The target is RING finger and CHY zinc finger domain-containing protein 1-like, from a eukaryote.

Target sequence, possibly a single domain: MGVDYYNVLKVDRNATDDDLKRAYRKLAMKWHPDKNPNNKKEAEANFKQISEAYEASLPFSLFLFDR

Starting nanobody, numbered sequentially like the target: EVQLVESGGGLVQPGGSLRLSCAASDYSSNIQRMGWYRQAPGKGREFVAAIPLYGKARYADSVKGRFTISRDNSKNTVYLQMNSLRAEDTAVYYCAAVDIFDEDDTYWGQGTQVTVSS

All structures and binding outcomes here come from a model, and none has been measured.

How does the starting nanobody respond to R33Y in CDR1 together with I100V in CDR3?

Result: Computed binding goes down, so the starting design remains the current lead. The mutant trades a positive charge for an aromatic ring and shortens a hydrophobic side chain. Neither design can be placed reliably on the target, so contacts cannot explain the difference.

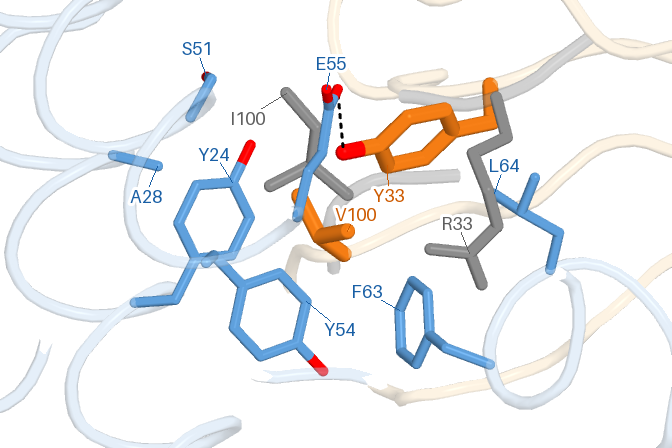
R33Y and I100V near target Y24, A28, E55 and F63, with old side chains in gray, new ones in orange and target residues in blue. The close-ups each come from a single predicted structure, whose polar contacts are dashed; the discussion ignores those that don't recur across predictions.

What happens when I100V is paired instead with R58V in CDR2?

Result: The modelled interaction gets much stronger, and this mutant becomes the current lead. A well-defined pose appears, with binder V58 against target F60 and F63, and binder V100 against target Y24 and F47. Valine plausibly suits both aromatic patches, though the pair does not reveal each substitution's share.

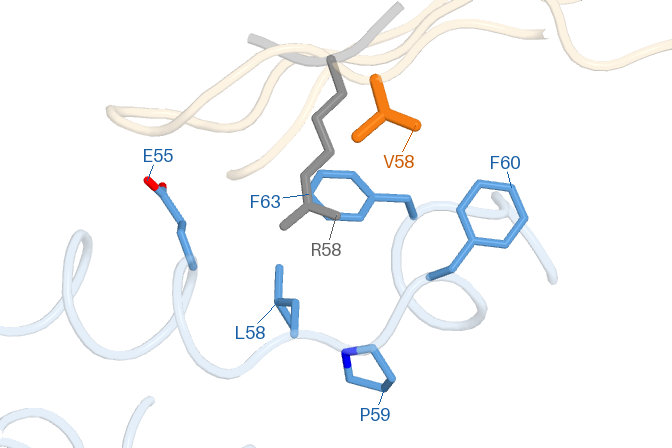
R58V beside target E55, L58, F60 and F63.

What do L53H and V58K in CDR2 do alongside D104K and T106R in CDR3?

Result: The mutant is predicted to bind far more weakly and is set aside. No reliable pose remains. In the lead, binder L53, V58 and T106 rest on target phenylalanines (F47, the F60/F63 pair and F65, respectively), while binder D104 forms a salt bridge with target K21. Lysine at 104 would repel that partner, and the other substitutions add polarity at oily surfaces. Any of them could contribute.

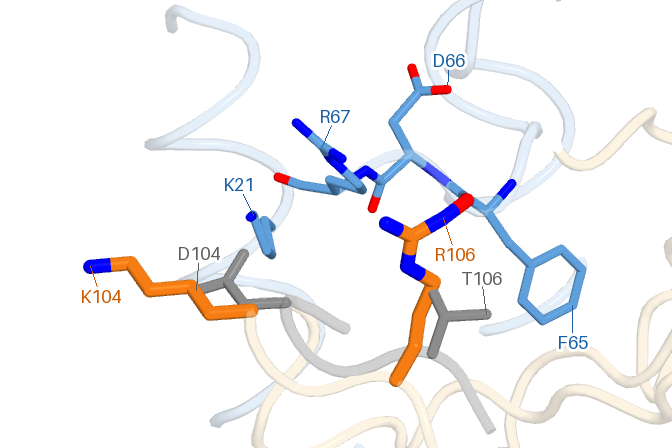
T106R and D104K near target K21, F65, D66 and R67.

How does the lead fare with G55T in CDR2 and V100I in CDR3?

Result: Computed binding is essentially unchanged, and the lead stays. Binder T55 keeps glycine's backbone hydrogen bond to target E55, adds another hydrogen bond to it, and packs against target E52 and E55. Binder I100 meets target Y24 and F47 just as valine does. Elsewhere, contacts both form and break, including the loss of binder W108 from target F65, so the changes may cancel.

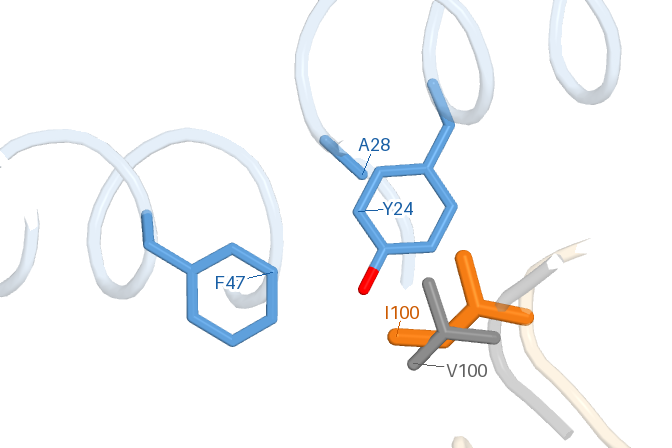
V100I next to target Y24, A28 and F47.

What is the effect of G35D in CDR1 with D105Y in CDR3?

Result: By the model, this mutant is much less likely to bind, and it is dropped. Its position on the target becomes uncertain. In the lead, binder G35 only grazes target F65, and binder D105 has no lasting contact. Aspartate at 35 might crowd a charge against a hydrophobic surface, but an indirect effect of Y105 on the loop is also possible.

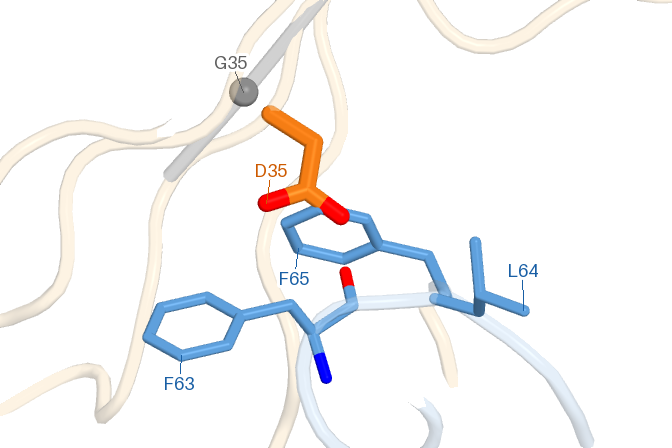
G35D near target F63, L64 and F65, with the mutant overlaid on the earlier design's pose.

What follows from combining R33M, A50P, G55N and D105L, spread across all three CDRs?

Result: Computed binding falls sharply, leaving the lead in place. The model no longer settles on a pose. Binder R33 in the lead hydrogen-bonds to the backbone of target L62 and lies against target F63 and F65; methionine could pack there but cannot donate that bond. Proline may distort the strand where binder A50 meets target F65. Binder G55 bonds to target E55 through its backbone and D105 has no steady partner, and their replacements cannot be judged separately.

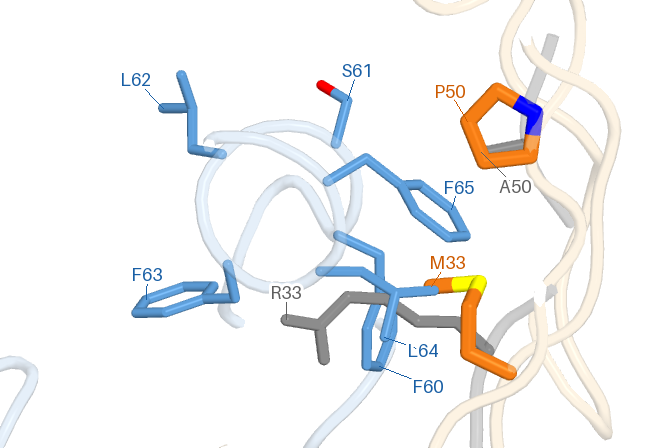
R33M and A50P beside target L62, F63, L64 and F65.

How do V58R in CDR2 and T106V in CDR3 affect the lead?

Result: The modelled interaction gets weaker, so the pair is not adopted. Binder R58 preserves the packing on target F60 and F63 and adds hydrogen bonds to the backbone of target E55 and L58. Binder V106, like threonine, touches target F65. Nearby, binder R33 gives up its bond to target L62 for a salt bridge with target E55 and a bond to the target F63 backbone. Binder Q32 leaves target Y24, and binder L53 loses its backbone bond to target E55. This rearrangement may cost more than the new bonds return.

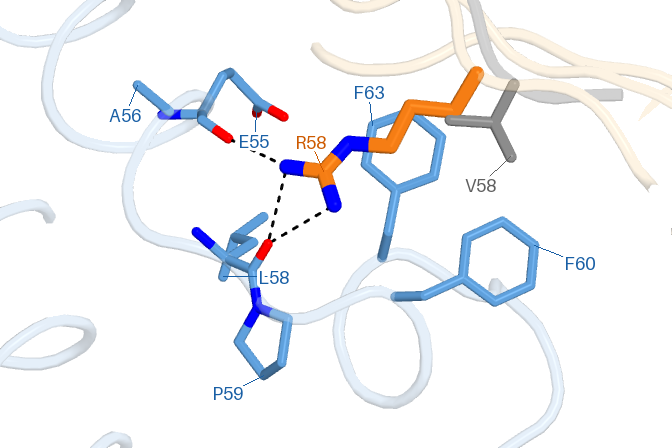
V58R among target E55, L58, F60 and F63.

What if V58R and T106V are accompanied by G55T and, in CDR3, E103P?

Result: This mutant is predicted to bind more tightly, and all four substitutions pass into the current lead. Binder P103 rests on target K21 and R25, whereas glutamate packs against and hydrogen-bonds to target Y54. Binder T55 again adds packing and a hydrogen bond at target E55. Binder R58 bonds to the backbone of target F60 and packs on target F60 and L62, while binder V106 reaches target F63 as well as F65.

Comparison with the previous mutant points to G55T, E103P or both. Proline may steady CDR3 against the target helix, but it is never tested alone.

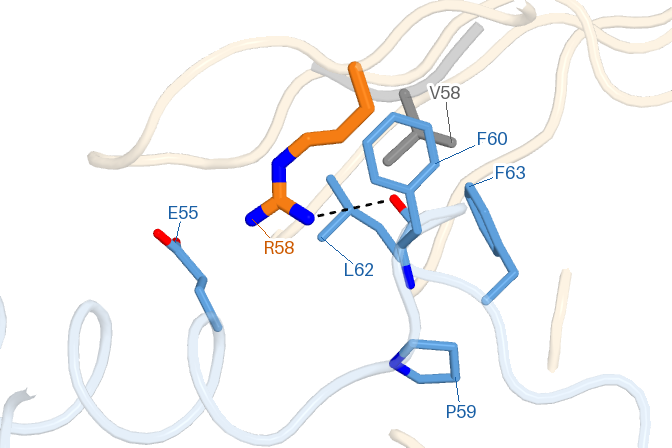
V58R with target E55, F60, L62 and F63.

How does this lead respond to Q32V in CDR1 and R58W in CDR2?

Result: Computed binding goes down steeply, and neither substitution is kept. Binder Q32 packs on target Y24 and hydrogen-bonds to target E55, but the shorter, nonpolar valine hardly reaches either. Binder W58 lies against target F60 and F63 without arginine's bond to the F60 backbone. Binder R33 also loses its hold on target L62. New framework contacts with target L64 and F65 apparently fail to compensate.

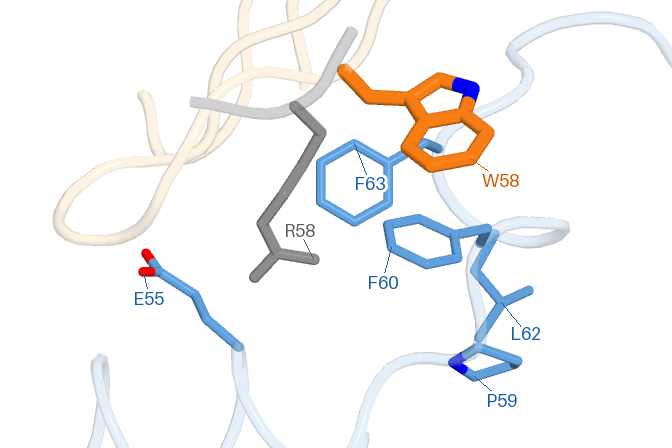
R58W near target E55, F60, L62 and F63.

What does F101E in CDR3 do by itself?

Result: The modelled interaction holds about level, so the lead keeps phenylalanine. That ring spreads across target A28, M29, H32 and K35. Glutamate retains only the M29 packing and makes a backbone hydrogen bond to target R25, while binder V100 slips off target F47. Nearby positive charges may help accommodate the acid, and the ring appears less essential than its contacts suggest.

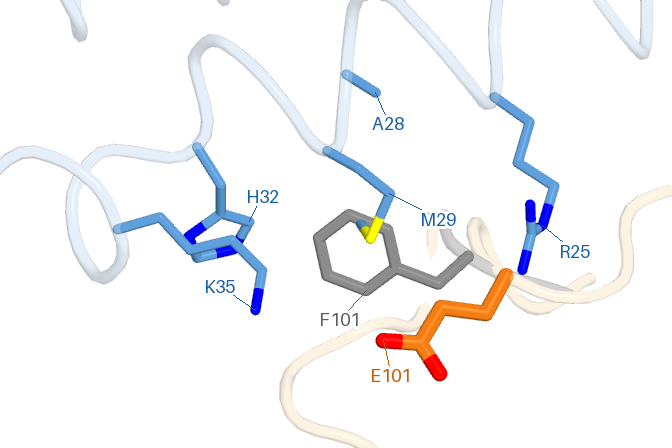
F101E beside target R25, A28, M29, H32 and K35.

What about V106D alone, further along CDR3?

Result: Computed binding goes up, making this mutant the current lead. Binder D106 stays against target F65 but loses valine's contact with target F63, and binder framework residue Y37 gains a hydrogen bond to target S61. The aspartate has no evident charged partner. A shift in the neighbouring target loop may help, but the contacts do not fully explain the gain.

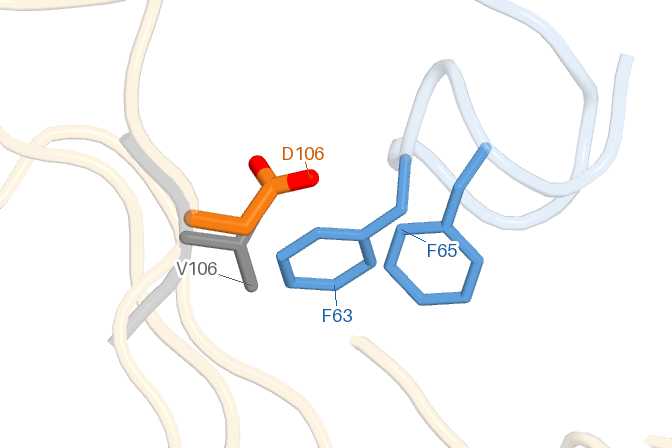
V106D next to target F63 and F65.

How do N30Y and Q32H, both in CDR1, change the prediction?

Result: The mutant is far less likely to bind, by the model, and is discarded. Binder Y30 still packs on target H32 and now reaches target F47, but it lacks asparagine's hydrogen bond to that histidine. Binder H32 keeps glutamine's contacts with target Y24 and E55 and adds target Y54. Meanwhile, binder Y54 leaves target F47, and binder F101 leaves target K35. The bulkier rings may displace their neighbours.

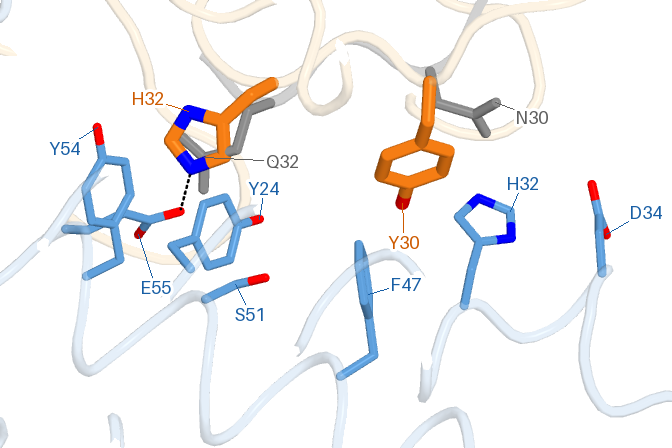
Q32H and N30Y among target Y24, H32, F47, Y54 and E55.

What comes of A97V and F101Y, both in CDR3?

Result: Much weaker binding is predicted, and the lead is retained. Binder residue 97 only brushes target F63 as either alanine or valine. Binder Y101 keeps the lead's backbone bond to target R25 and its packing on target A28, M29 and H32, but misses K35. Binder N30 loses its bond to target H32. These modest changes hardly account for so large a drop, especially as the earlier F101E mutant tolerates losing the K35 contact.

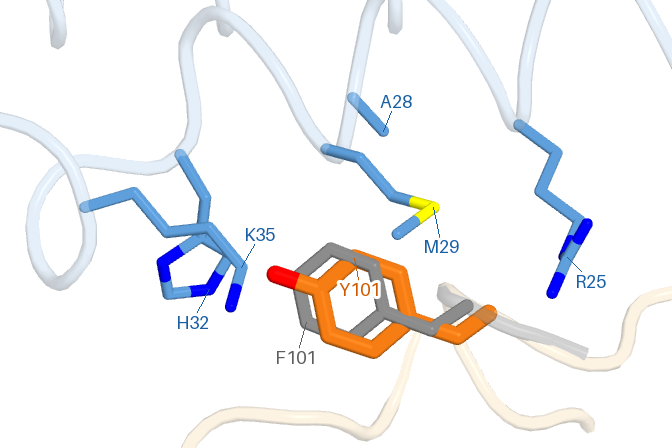
F101Y beside target R25, A28, M29, H32 and K35.

What does V100I do as the only substitution in the current lead?

Result: The modelled interaction gets much weaker, so valine stays. Binder I100 touches target Y24 in addition to valine's partner, target F47. Further away, binder R33 loses its packing on target L58 and L62 and meets F65, and binder Y37 loses its bond to target S61. Isoleucine is present in an earlier neutral mutant, so the cost probably reflects how this particular CDR3 accommodates the extra carbon.

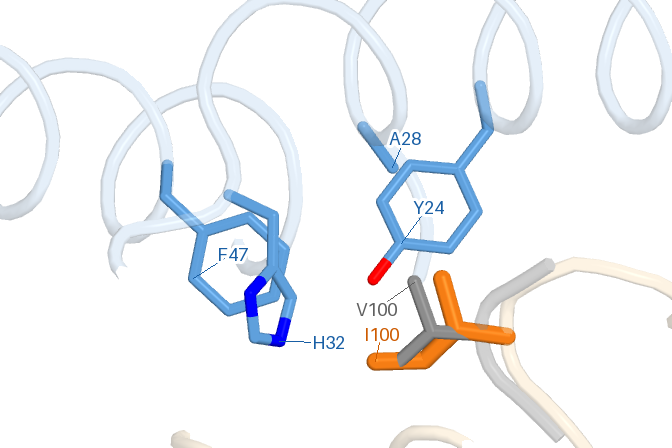
V100I near target Y24, A28, H32 and F47.

How does the lead take L53I in CDR2 with P103S in CDR3?

Result: Computed binding drops a long way, and the mutant is rejected. No dependable pose is found. In the lead, binder L53 packs on target F47 and makes a backbone bond to target E55, while binder P103 lies on target K21 and R25. Isoleucine branches closer to the backbone and serine is more flexible than proline, so either could disturb the fit.

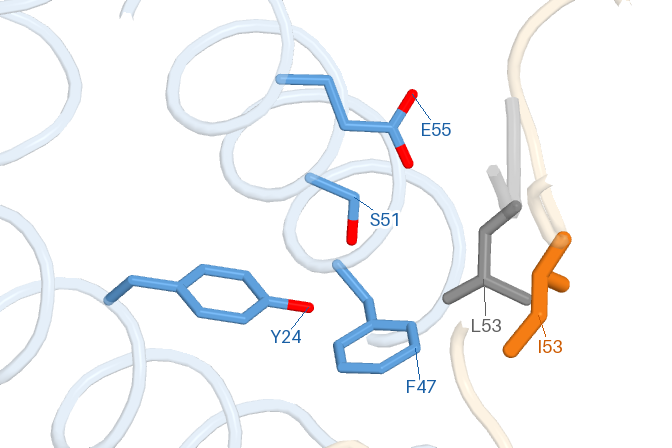
L53I with target Y24, F47, S51 and E55.

What is the outcome of Q32R in CDR1 with D106T in CDR3?

Result: The model makes binding much less likely, so the lead stands. The mutant cannot be positioned with confidence. In the lead, binder Q32 engages target Y24 and E55, and binder D106 touches target F65. Threonine at 106 supports a pose in an earlier lead, which casts some suspicion on the long arginine at 32, without isolating it.

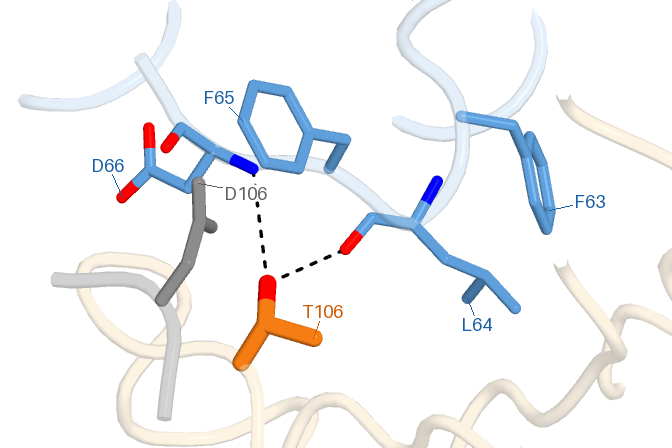
D106T near target F63, L64, F65 and D66.

What happens when V100I comes with D99L at the adjacent CDR3 position?

Result: Tighter binding is predicted, and the mutant becomes the current lead. Binder residue 99 has no persistent target contact as aspartate or leucine. Where valine packs on target F47, binder I100 only skims target Y24, R25, A28, H32 and F47. The hydrogen bond to target H32 passes from binder N30 to the backbone of binder S29. Since V100I alone is strongly unfavorable in the same lead, D99L accounts for the reversal, perhaps by reshaping CDR3.

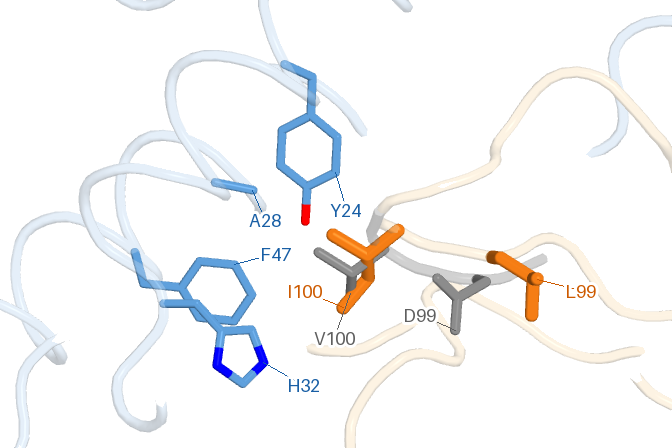
V100I and D99L near target Y24, A28, H32 and F47.

This last mutant is the best design overall. It has a confidently modelled interface and is predicted to bind far more tightly than the start. Its net substitutions are G55T, D99L, E103P and T106D, with positions 58 and 100 back at their original residues.

Final sequence: EVQLVESGGGLVQPGGSLRLSCAASDYSSNIQRMGWYRQAPGKGREFVAAIPLYTKARYADSVKGRFTISRDNSKNTVYLQMNSLRAEDTAVYYCAAVLIFDPDDDYWGQGTQVTVSS

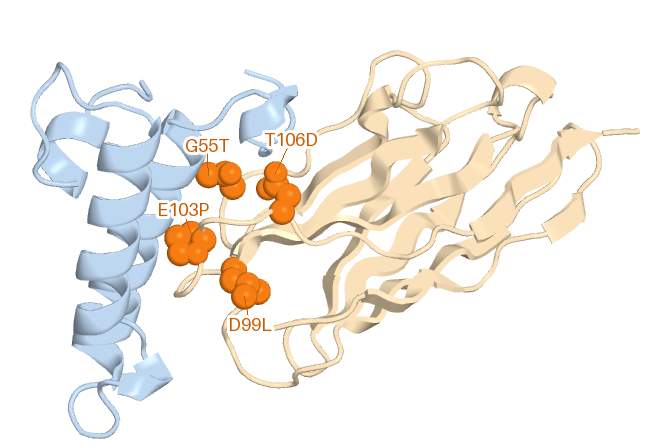
The final complex, with the target in pale blue, the binder in pale orange and side chains that differ from the start as orange spheres.

The predictions favor a binder that covers the target's hydrophobic stretch from F60 to F65 while hydrogen-bonding to its helices. Binder Y37, F47 and W108 offer that stretch aromatic surfaces, A50, A96 and V98 add compact nonpolar ones, and R33 and R58 contribute long side chains, with R33 also bonding to the target L62 backbone. Target E55 anchors the polar contacts, through binder Q32, T55 and the CDR2 backbone, while binder L53 and Y54 cover target F47.

In CDR3, the favored arrangement puts proline at 103 against target K21 and R25, an acid at 104 opposite target K21, and aspartate at 106 beside target F65. Position 101 accepts phenylalanine or glutamate, and isoleucine at 100 is best paired with leucine at 99.

The predictions argue against isoleucine at 100 beside D99 in this loop. They also discourage replacing binder Q32, R33 or L53, putting a charge at 35, or making 104 and 106 basic, although those warnings all come from combined substitutions. Extra contacts alone are a poor guide, since a local gain often comes with losses elsewhere in the modelled interface.